Side-chain edits in a minibinder for the Mth938-like domain-containing protein

Target, the Mth938-like domain-containing protein: MAGGGRPPRVEAYGFGEIVIDGRRYTSDVIIRPDGVLADWWRKEGHKLHLEDLDKALEAEPEVLVIGTGYSGLMKVPEEVQEALRERGLEVVVESTRRAWRTYNQLVDKGRRVVAAFHLTC

Starting binder, a helical chain of 90 residues: HESPAERAAREQREELRLMYENLQAHLAFVRRLRMSPGLRRELIRRIREMMALVQGAEGLPPAESERLVSEKYNEVDRTYRRAVRAYAAQ

Backbone model:
């Protein structure tokens, strides 16, 4: 992890791959203020469950940015989004092609942001 | 003027088309990855199986097609994650 105390920054994204602080990842990732968690695994690959977000929520974000894949095909059920908002989070759900830029913008504004990005779907 | 049923059918067809195009992108990406030939062949086979499944899901009830596609997506994802871990270990 580069930068120690600074949040990670996404440098590039393409189908199945993402570059964060000079390191290339080819698995799904959770990006937290303290670092990148590689190999983010979900119970259902095509559909997000609240349980899939335990590691993201441990970081106590103000904003959770969910990237739904290159083509935006990962489903994020409304009840999951409602549960996150009931915890006090702002929730952003976008295709990963858009979400990585939103993540950077929120970080640049000083927000406490966690991202959960699916890279392929 | 489109009925609710007609809208659901159209949305299903559009989603399946997008899934097929996404799987074509996945196939192209796998061909670029550095991995053992055996794992590459297995992954390509599973992606092609998923492409055939998506084509065969057209016309099924939306809940049935979604369930079927989701089950096969999990198989492709597991194979892909195994291939990625093997590459990262080199």
């Amino acid at each position: 992890m580069a930068g120690g105390g600074r949040p990670p920054r996404v440098e590039a994204y393409g189908f199945g791959e993402i570059v964060i602080d000079g390191r290339r990842y080819t698995s799904d990732v959770i990006i937290r203020p303290d670092g990148v968690l590689a190999d983010w695994w979900r119970k259902e690959g095509h559909k997000l469950h609240l349980e899939d977000l335990d590691k993201a929520l441990e970081a106590e974000p103000e904003v959770l940015v969910i990237g739904t894949g290159y083509s935006g095909l990962m489903k994020v059920p409304e009840e999951v989004q409602e549960a996150l908002r009931e915890r006090g989070l702002e929730v952003v759900v976008e295709s990963t092609r858009r979400a990585w830029r939103t993540y950077n913008q929120l970080v640049d504004k000083g927000r406490r942001v966690v991202a959960a990005f699916h890279l392929t779907c | 003027h489109e009925s609710p049923a007609e809208r659901a059918a159209r949305e299903q067809r559009e989603e399946l088309r997008l899934m097929y195009e996404n799987l074509q992108a996945h196939l192209a990406f796998v061909r670029r990855l550095r991995m053992s030939p055996g794992l590459r062949r297995e992954l390509i086979r599973r992606i092609r199986e998923m492409m055939a499944l998506v084509q065969g899901a057209e016309g099924l009830p939306p809940a049935e097609s979604e369930r079927l596609v989701s089950e096969k997506y999990n198989e492709v994802d597991r194979t892909y994650r195994r291939a990625v871990r093997a590459y990262a270990a080199q």

The target site consisted mostly of loops. Binder helix 1 lay across the target's Phe15, Ser71, Leu73, Thr120 and Cys121, with salt bridges to Glu17 and Lys75. Helix 3 met the target's Glu44, Gly45, His46 and Cys121, and reached Thr26, Asp28 and Trp41.

All structures and outcomes here were computed, and remain unverified by experiment. Each design was made from, and compared with, the best one so far, called the reference. Initially this was the starting binder.

The first design, Ala25Glu, was predicted to be damaging. Binder Ala25 had rested on the target's Phe15, whereas glutamate found no stable partner. The binder shifted, and its Leu18 lost contact with target Ser71 and Leu73. A long, charged side chain probably suited this spot beside an aromatic ring poorly.

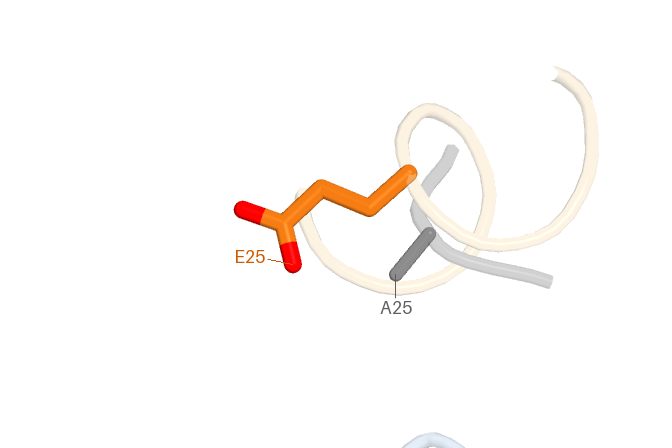
Ala25Glu with the old binder overlaid on the new pose, the old side chain gray and the new one orange; target residues, blue in these close-ups, are too distant to be drawn here. Throughout, dashed lines are the polar contacts of just the one model drawn; the text follows the consensus of the predictions, so the two can differ.

With Ser70Glu/Tyr73Phe, predicted binding was essentially unchanged. Binder position 70 only grazed the target before and after. The ring at binder position 73 kept target Cys121 and exchanged His46 for Leu73, suggesting that the tyrosine hydroxyl was dispensable. The reference stayed.

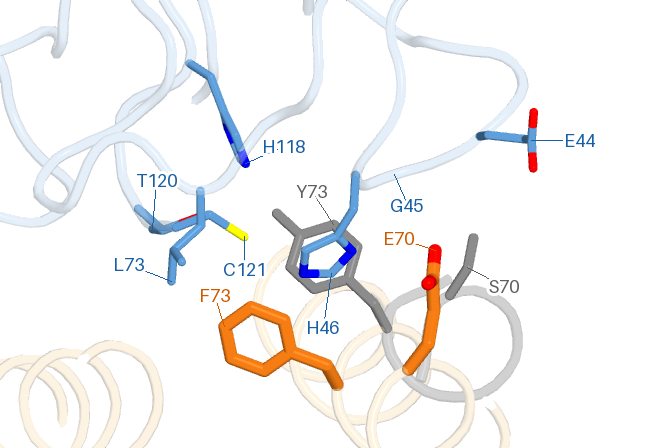
Ser70Glu and Tyr73Phe near target His46, Leu73 and Cys121.

Arg32Asn/Arg81Ala was predicted to be tolerated, with no gain to carry forward. Binder Arg32 gave up its salt bridge to target Glu17. At binder position 81, alanine still touched target Trp41 but lost the links to Asp28 and the Trp40 backbone. These polar contacts apparently contributed little, perhaps because water competes well for charges at the edge of an interface.

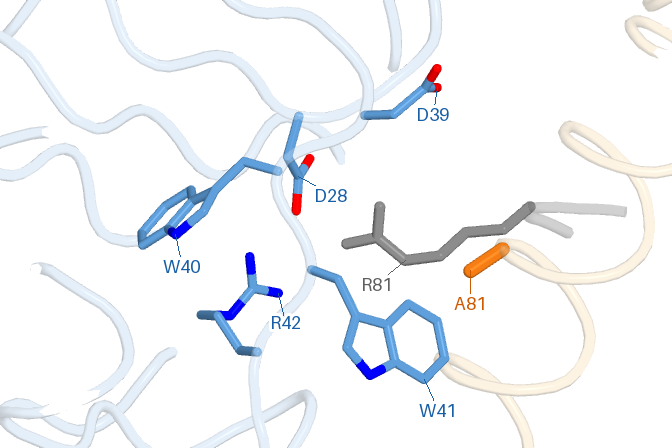
Arg81Ala beside target Asp28, Trp40, Trp41 and Arg42.

Tyr87His left predicted binding about where it was, and was not kept. Neither ring made a lasting target contact, and a new salt bridge between binder Arg85 and target Asp39 brought no evident benefit.

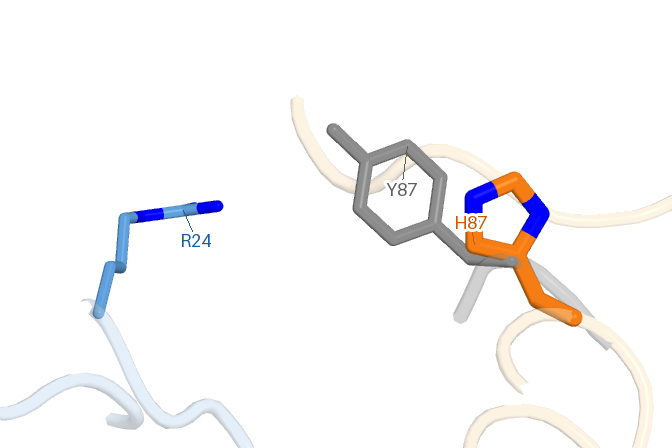
Tyr87His with target Arg24.

The next design, Ala25Ser/Asp77Lys, was predicted to be tolerated. Binder Ser25, unlike the earlier glutamate, stayed against target Phe15, presumably because it is small and uncharged. Binder Lys77 reached target Trp41 and Gly45 but approached the positive Arg42, while binder Arg81 lost its polar links. The reference was retained.

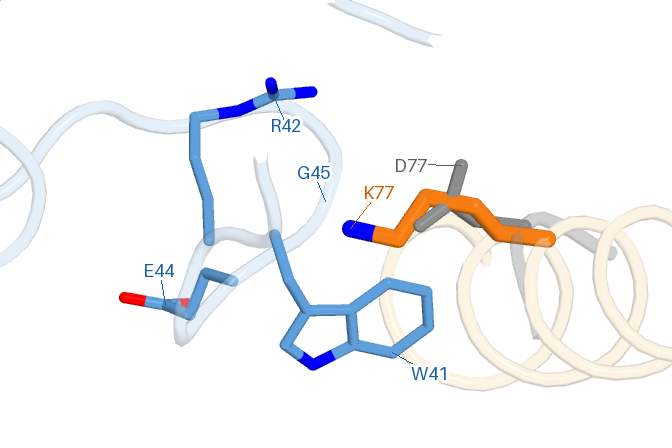
Asp77Lys near target Trp41, Arg42 and Gly45.

For Glu15Pro/Leu18Phe/Arg81Asn/Tyr87Arg, predicted binding was greatly reduced. No reliable placement of the binder emerged, so the new contacts could not be read. Proline cannot donate a backbone hydrogen bond and may have disturbed helix 1, besides removing the salt bridge to target Lys75, but no single edit could be blamed.

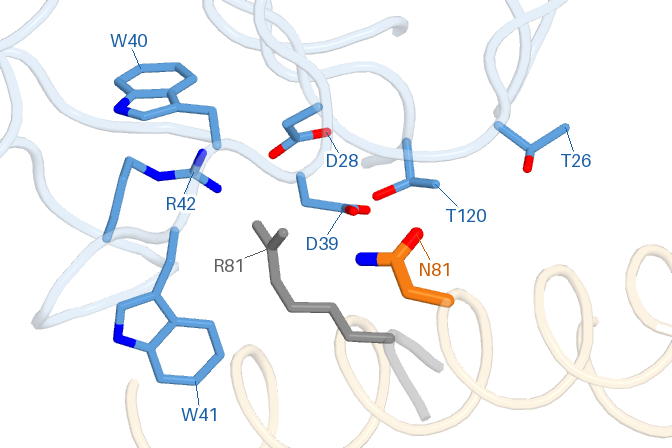
Arg81Asn with target Asp28, Trp40 and Trp41 among the residues drawn.

Leu18Glu alone was predicted to be severely damaging. Binder Leu18 had covered target Ser71 and Leu73; glutamate merely brushed Lys75. The binder moved, and its Met19, Asn22 and Ala25 lost contacts with target Leu73, Thr120 and Phe15, respectively. Putting a charge in place of this hydrophobic contact seems to have unseated much of helix 1.

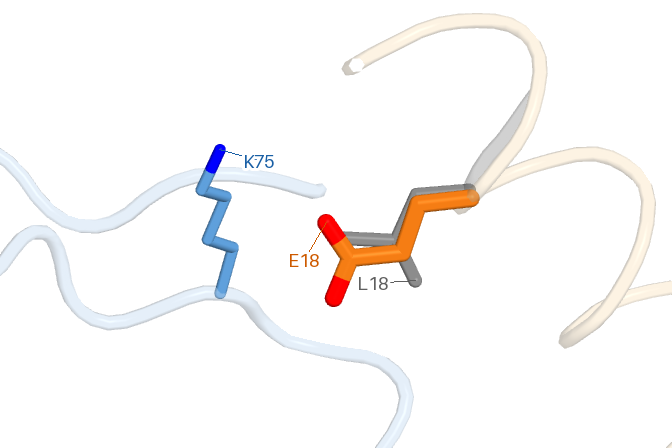
Leu18Glu and target Lys75, with the old binder overlaid on the new pose.

Glu15Met/Ala25Asn/Arg81Glu/Tyr87Trp also sharply reduced predicted binding, and its pose was too uncertain to interpret. The edits removed the charge paired with target Lys75, put a larger polar group where alanine had met target Phe15, and made the partner of target Asp28 acidic. Any of these might have contributed.

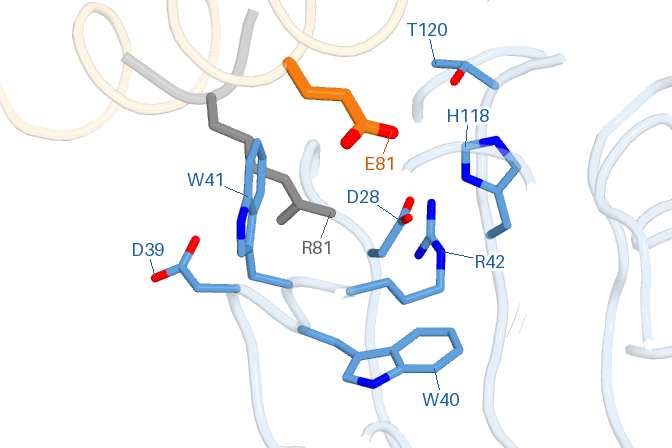
Arg81Glu with target Asp28, Asp39, Trp41 and Arg42.

Asn22Met/His26Ile was predicted to be strongly damaging. Binder Asn22 had hydrogen-bonded to target Ser71 and the Thr120 backbone; methionine touched Ser71 and Leu73 but could not replace those bonds. Binder Ile26 kept target Phe15 and added Ser71 and Cys121, in a shifted pose that pulled binder Leu18 and Ala25 off their partners. Loss of the asparagine's bonds was a plausible cause, though the edits were not separated.

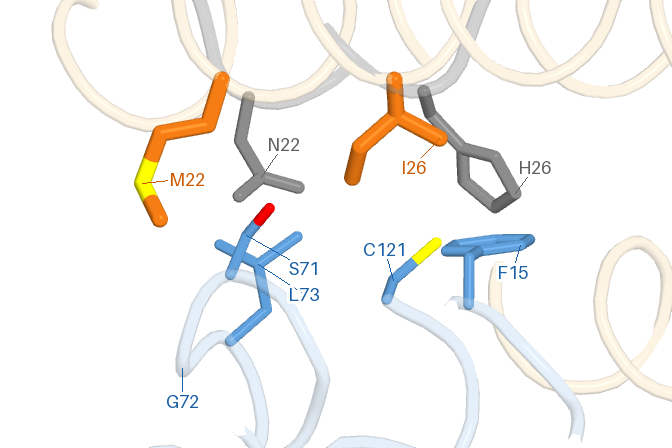
Asn22Met and His26Ile near target Phe15, Ser71, Leu73 and Cys121, with the old binder overlaid on the new pose.

Predicted binding was reduced by Leu18Arg/His26Tyr/Glu66Gln/Tyr80Gln. Binder Arg18 made no steady contact, and binder Asn22 left target Ser71 as the pose moved. Binder Tyr26 touched target Phe15, Ser71 and Cys121, while the glutamines at 66 and 80 hydrogen-bonded to target His46 and the Cys121 backbone. The result fitted a dislike of charge at binder position 18, without isolating it.

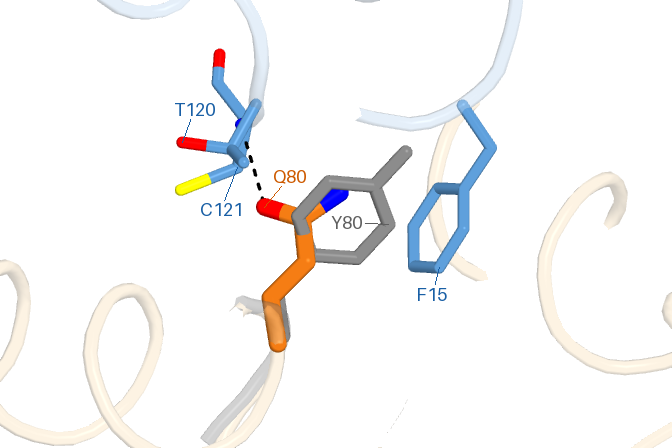
Tyr80Gln near target Phe15, Thr120 and Cys121, with the old binder overlaid on the new pose.

Tyr80His/Tyr87Met was predicted to be advantageous, and became the reference. Binder Tyr80 had hydrogen-bonded to the backbone of target Thr26; the smaller histidine lay against Thr120 instead. Binder position 87 remained out of contact. A better fit at position 80 was therefore the likelier explanation, although neither edit was tested alone.

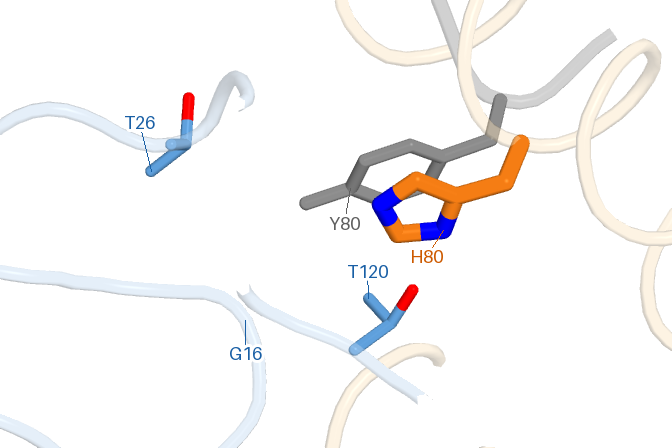
Tyr80His with target Gly16, Thr26 and Thr120.

On this reference, Asn22Phe/Tyr73Leu greatly reduced predicted binding. Binder Phe22 touched target Phe15, Leu73 and Cys121 but lost the hydrogen bond to Ser71. Binder Leu73 kept target His46 and Cys121, yet gave up the tyrosine's contact with Gly45 and its hydrogen bond to His118. Either the polar anchor at 22 or the ring at 73 may have been missed.

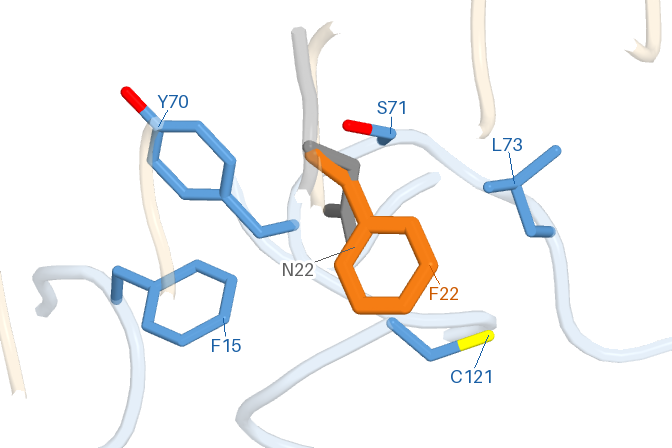
Asn22Phe among target Phe15, Tyr70, Ser71, Leu73 and Cys121.

With His26Leu, predicted binding was greatly improved. In the reference, binder His26 touched only target Phe15; leucine also reached Thr120 and Cys121, and binder Leu18 regained its contact with target Leu73. Leucine favors helices and has no polar atoms to bury, which probably suited this largely nonpolar patch. Isoleucine and tyrosine had been tried here only alongside other edits, so their own merits remained unknown. This design became the reference.

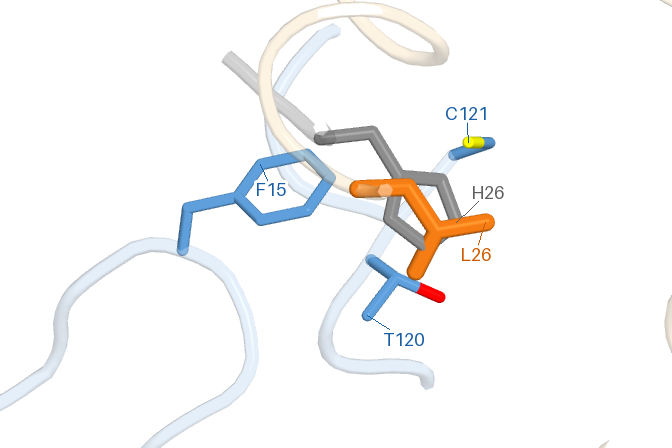
His26Leu with target Phe15, Thr120 and Cys121.

Leu18Ile/Met19Leu/Ala25Trp/Arg81Trp was predicted to be highly damaging. Binder Ile18 still met target Leu73, but Leu19 lost the methionine's reach to target His46, Leu73 and Cys121. Binder Trp25 touched target Phe15 and Tyr70, Trp81 had no stable partner, and the salt bridge from binder Glu15 to target Lys75 disappeared. Hydrophobic character alone was evidently insufficient; shape probably mattered too.

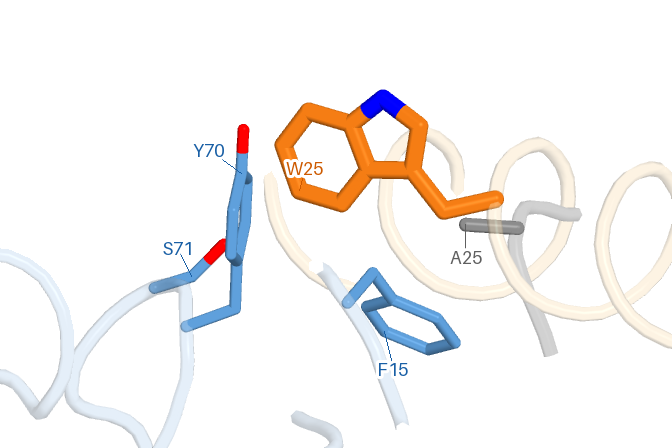
Ala25Trp beside target Phe15, Tyr70 and Ser71.

A large drop in predicted binding followed Asn74His/Arg81Trp. Binder Asn74 had hydrogen-bonded to the backbone of target Gly45, whereas histidine leaned on His46. Binder Trp81 kept target Trp41 and added Asp28. The binder shifted, and its Tyr73 lost target Gly45 and His118. Either new ring may have displaced helix 3.

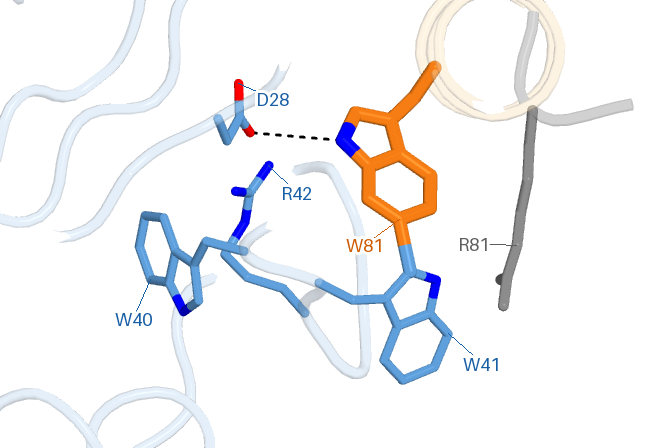
Arg81Trp near target Asp28, Trp40, Trp41 and Arg42, with the old binder overlaid on the new pose.

Arg40Lys/Ser70Glu/Lys72Phe/Tyr73Phe improved predicted binding and became the reference. Binder position 40 stayed out of contact, and binder Glu70 met target His46 despite lying near the negative Glu44. Binder Phe72 packed against target Leu73 and Cys121, where lysine had made no steady contact. Binder Phe73 lost the hydrogen bond to target His118 but touched it still, and added Leu73 and Met74. Since Ser70Glu/Tyr73Phe had been neutral on the starting binder, Phe72 was a plausible source of the gain, but it was not isolated and the background had changed.

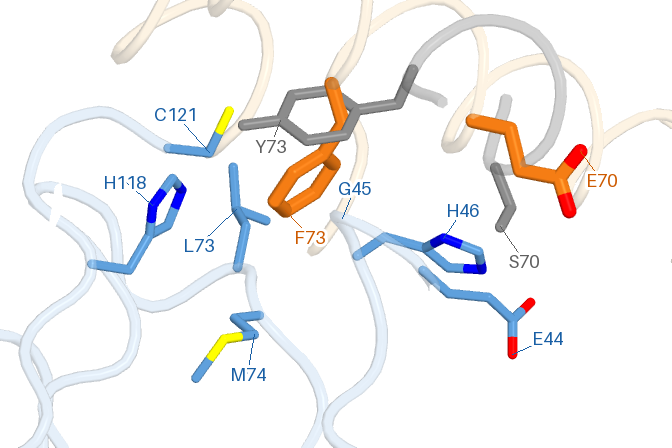
Ser70Glu and Tyr73Phe with target Glu44, His46, Leu73, Met74, His118 and Cys121.

Asn22Arg/Glu70Arg was predicted to be damaging and was set aside. Binder Arg22 lay against target Phe15 and Tyr70, abandoning the asparagine's hydrogen bonds to Ser71 and the backbone of Thr120 and Cys121. Binder Arg70 kept target His46 and removed the like-charge pairing with Glu44, but any benefit was outweighed. Every replacement of Asn22 had come in a design predicted to be weaker, though always with another edit.

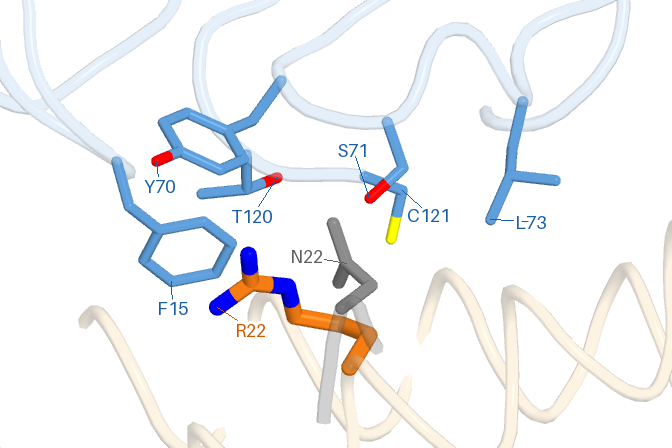
Asn22Arg near target Phe15, Tyr70, Ser71, Thr120 and Cys121.

The best design overall carried His26Leu/Arg40Lys/Ser70Glu/Lys72Phe/Tyr73Phe/Tyr80His/Tyr87Met. Its predicted binding was greatly improved over the start, and its interface was modelled with confidence.

Final binder: HESPAERAAREQREELRLMYENLQALLAFVRRLRMSPGLKRELIRRIREMMALVQGAEGLPPAESERLVEEFFNEVDRTHRRAVRAMAAQ

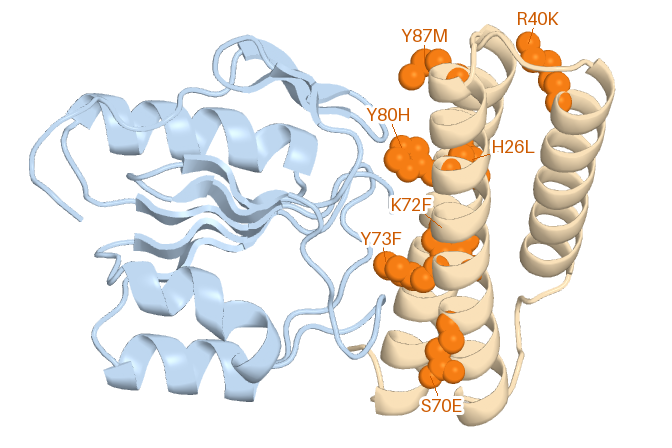
The whole final complex, with the target pale blue, the binder pale orange and the side chains that differ from the start as orange spheres.

For this target, the predictions favor nonpolar packing around a short polar anchor. On binder helix 1, that means leucine at 26 against target Phe15, the clearest single gain, and a small uncharged residue at 25. Leu18 and Met19 cover target Leu73. Asn22 appears to be the anchor, hydrogen-bonding to target Ser71 and the backbone of Thr120 and Cys121.

On binder helix 3, the predictions favor phenylalanines at 72 and 73 over target Leu73 and Cys121, and histidine at 80 near target Gly16, Thr26 and Thr120, although these edits were assessed only in combinations. The salt bridges from binder positions 32 and 81 seem dispensable. The predictions argue against charge at binder positions 18 and 25, especially glutamate, and, less firmly, against replacing Asn22 or placing bulky rings at 25, 74 or 81.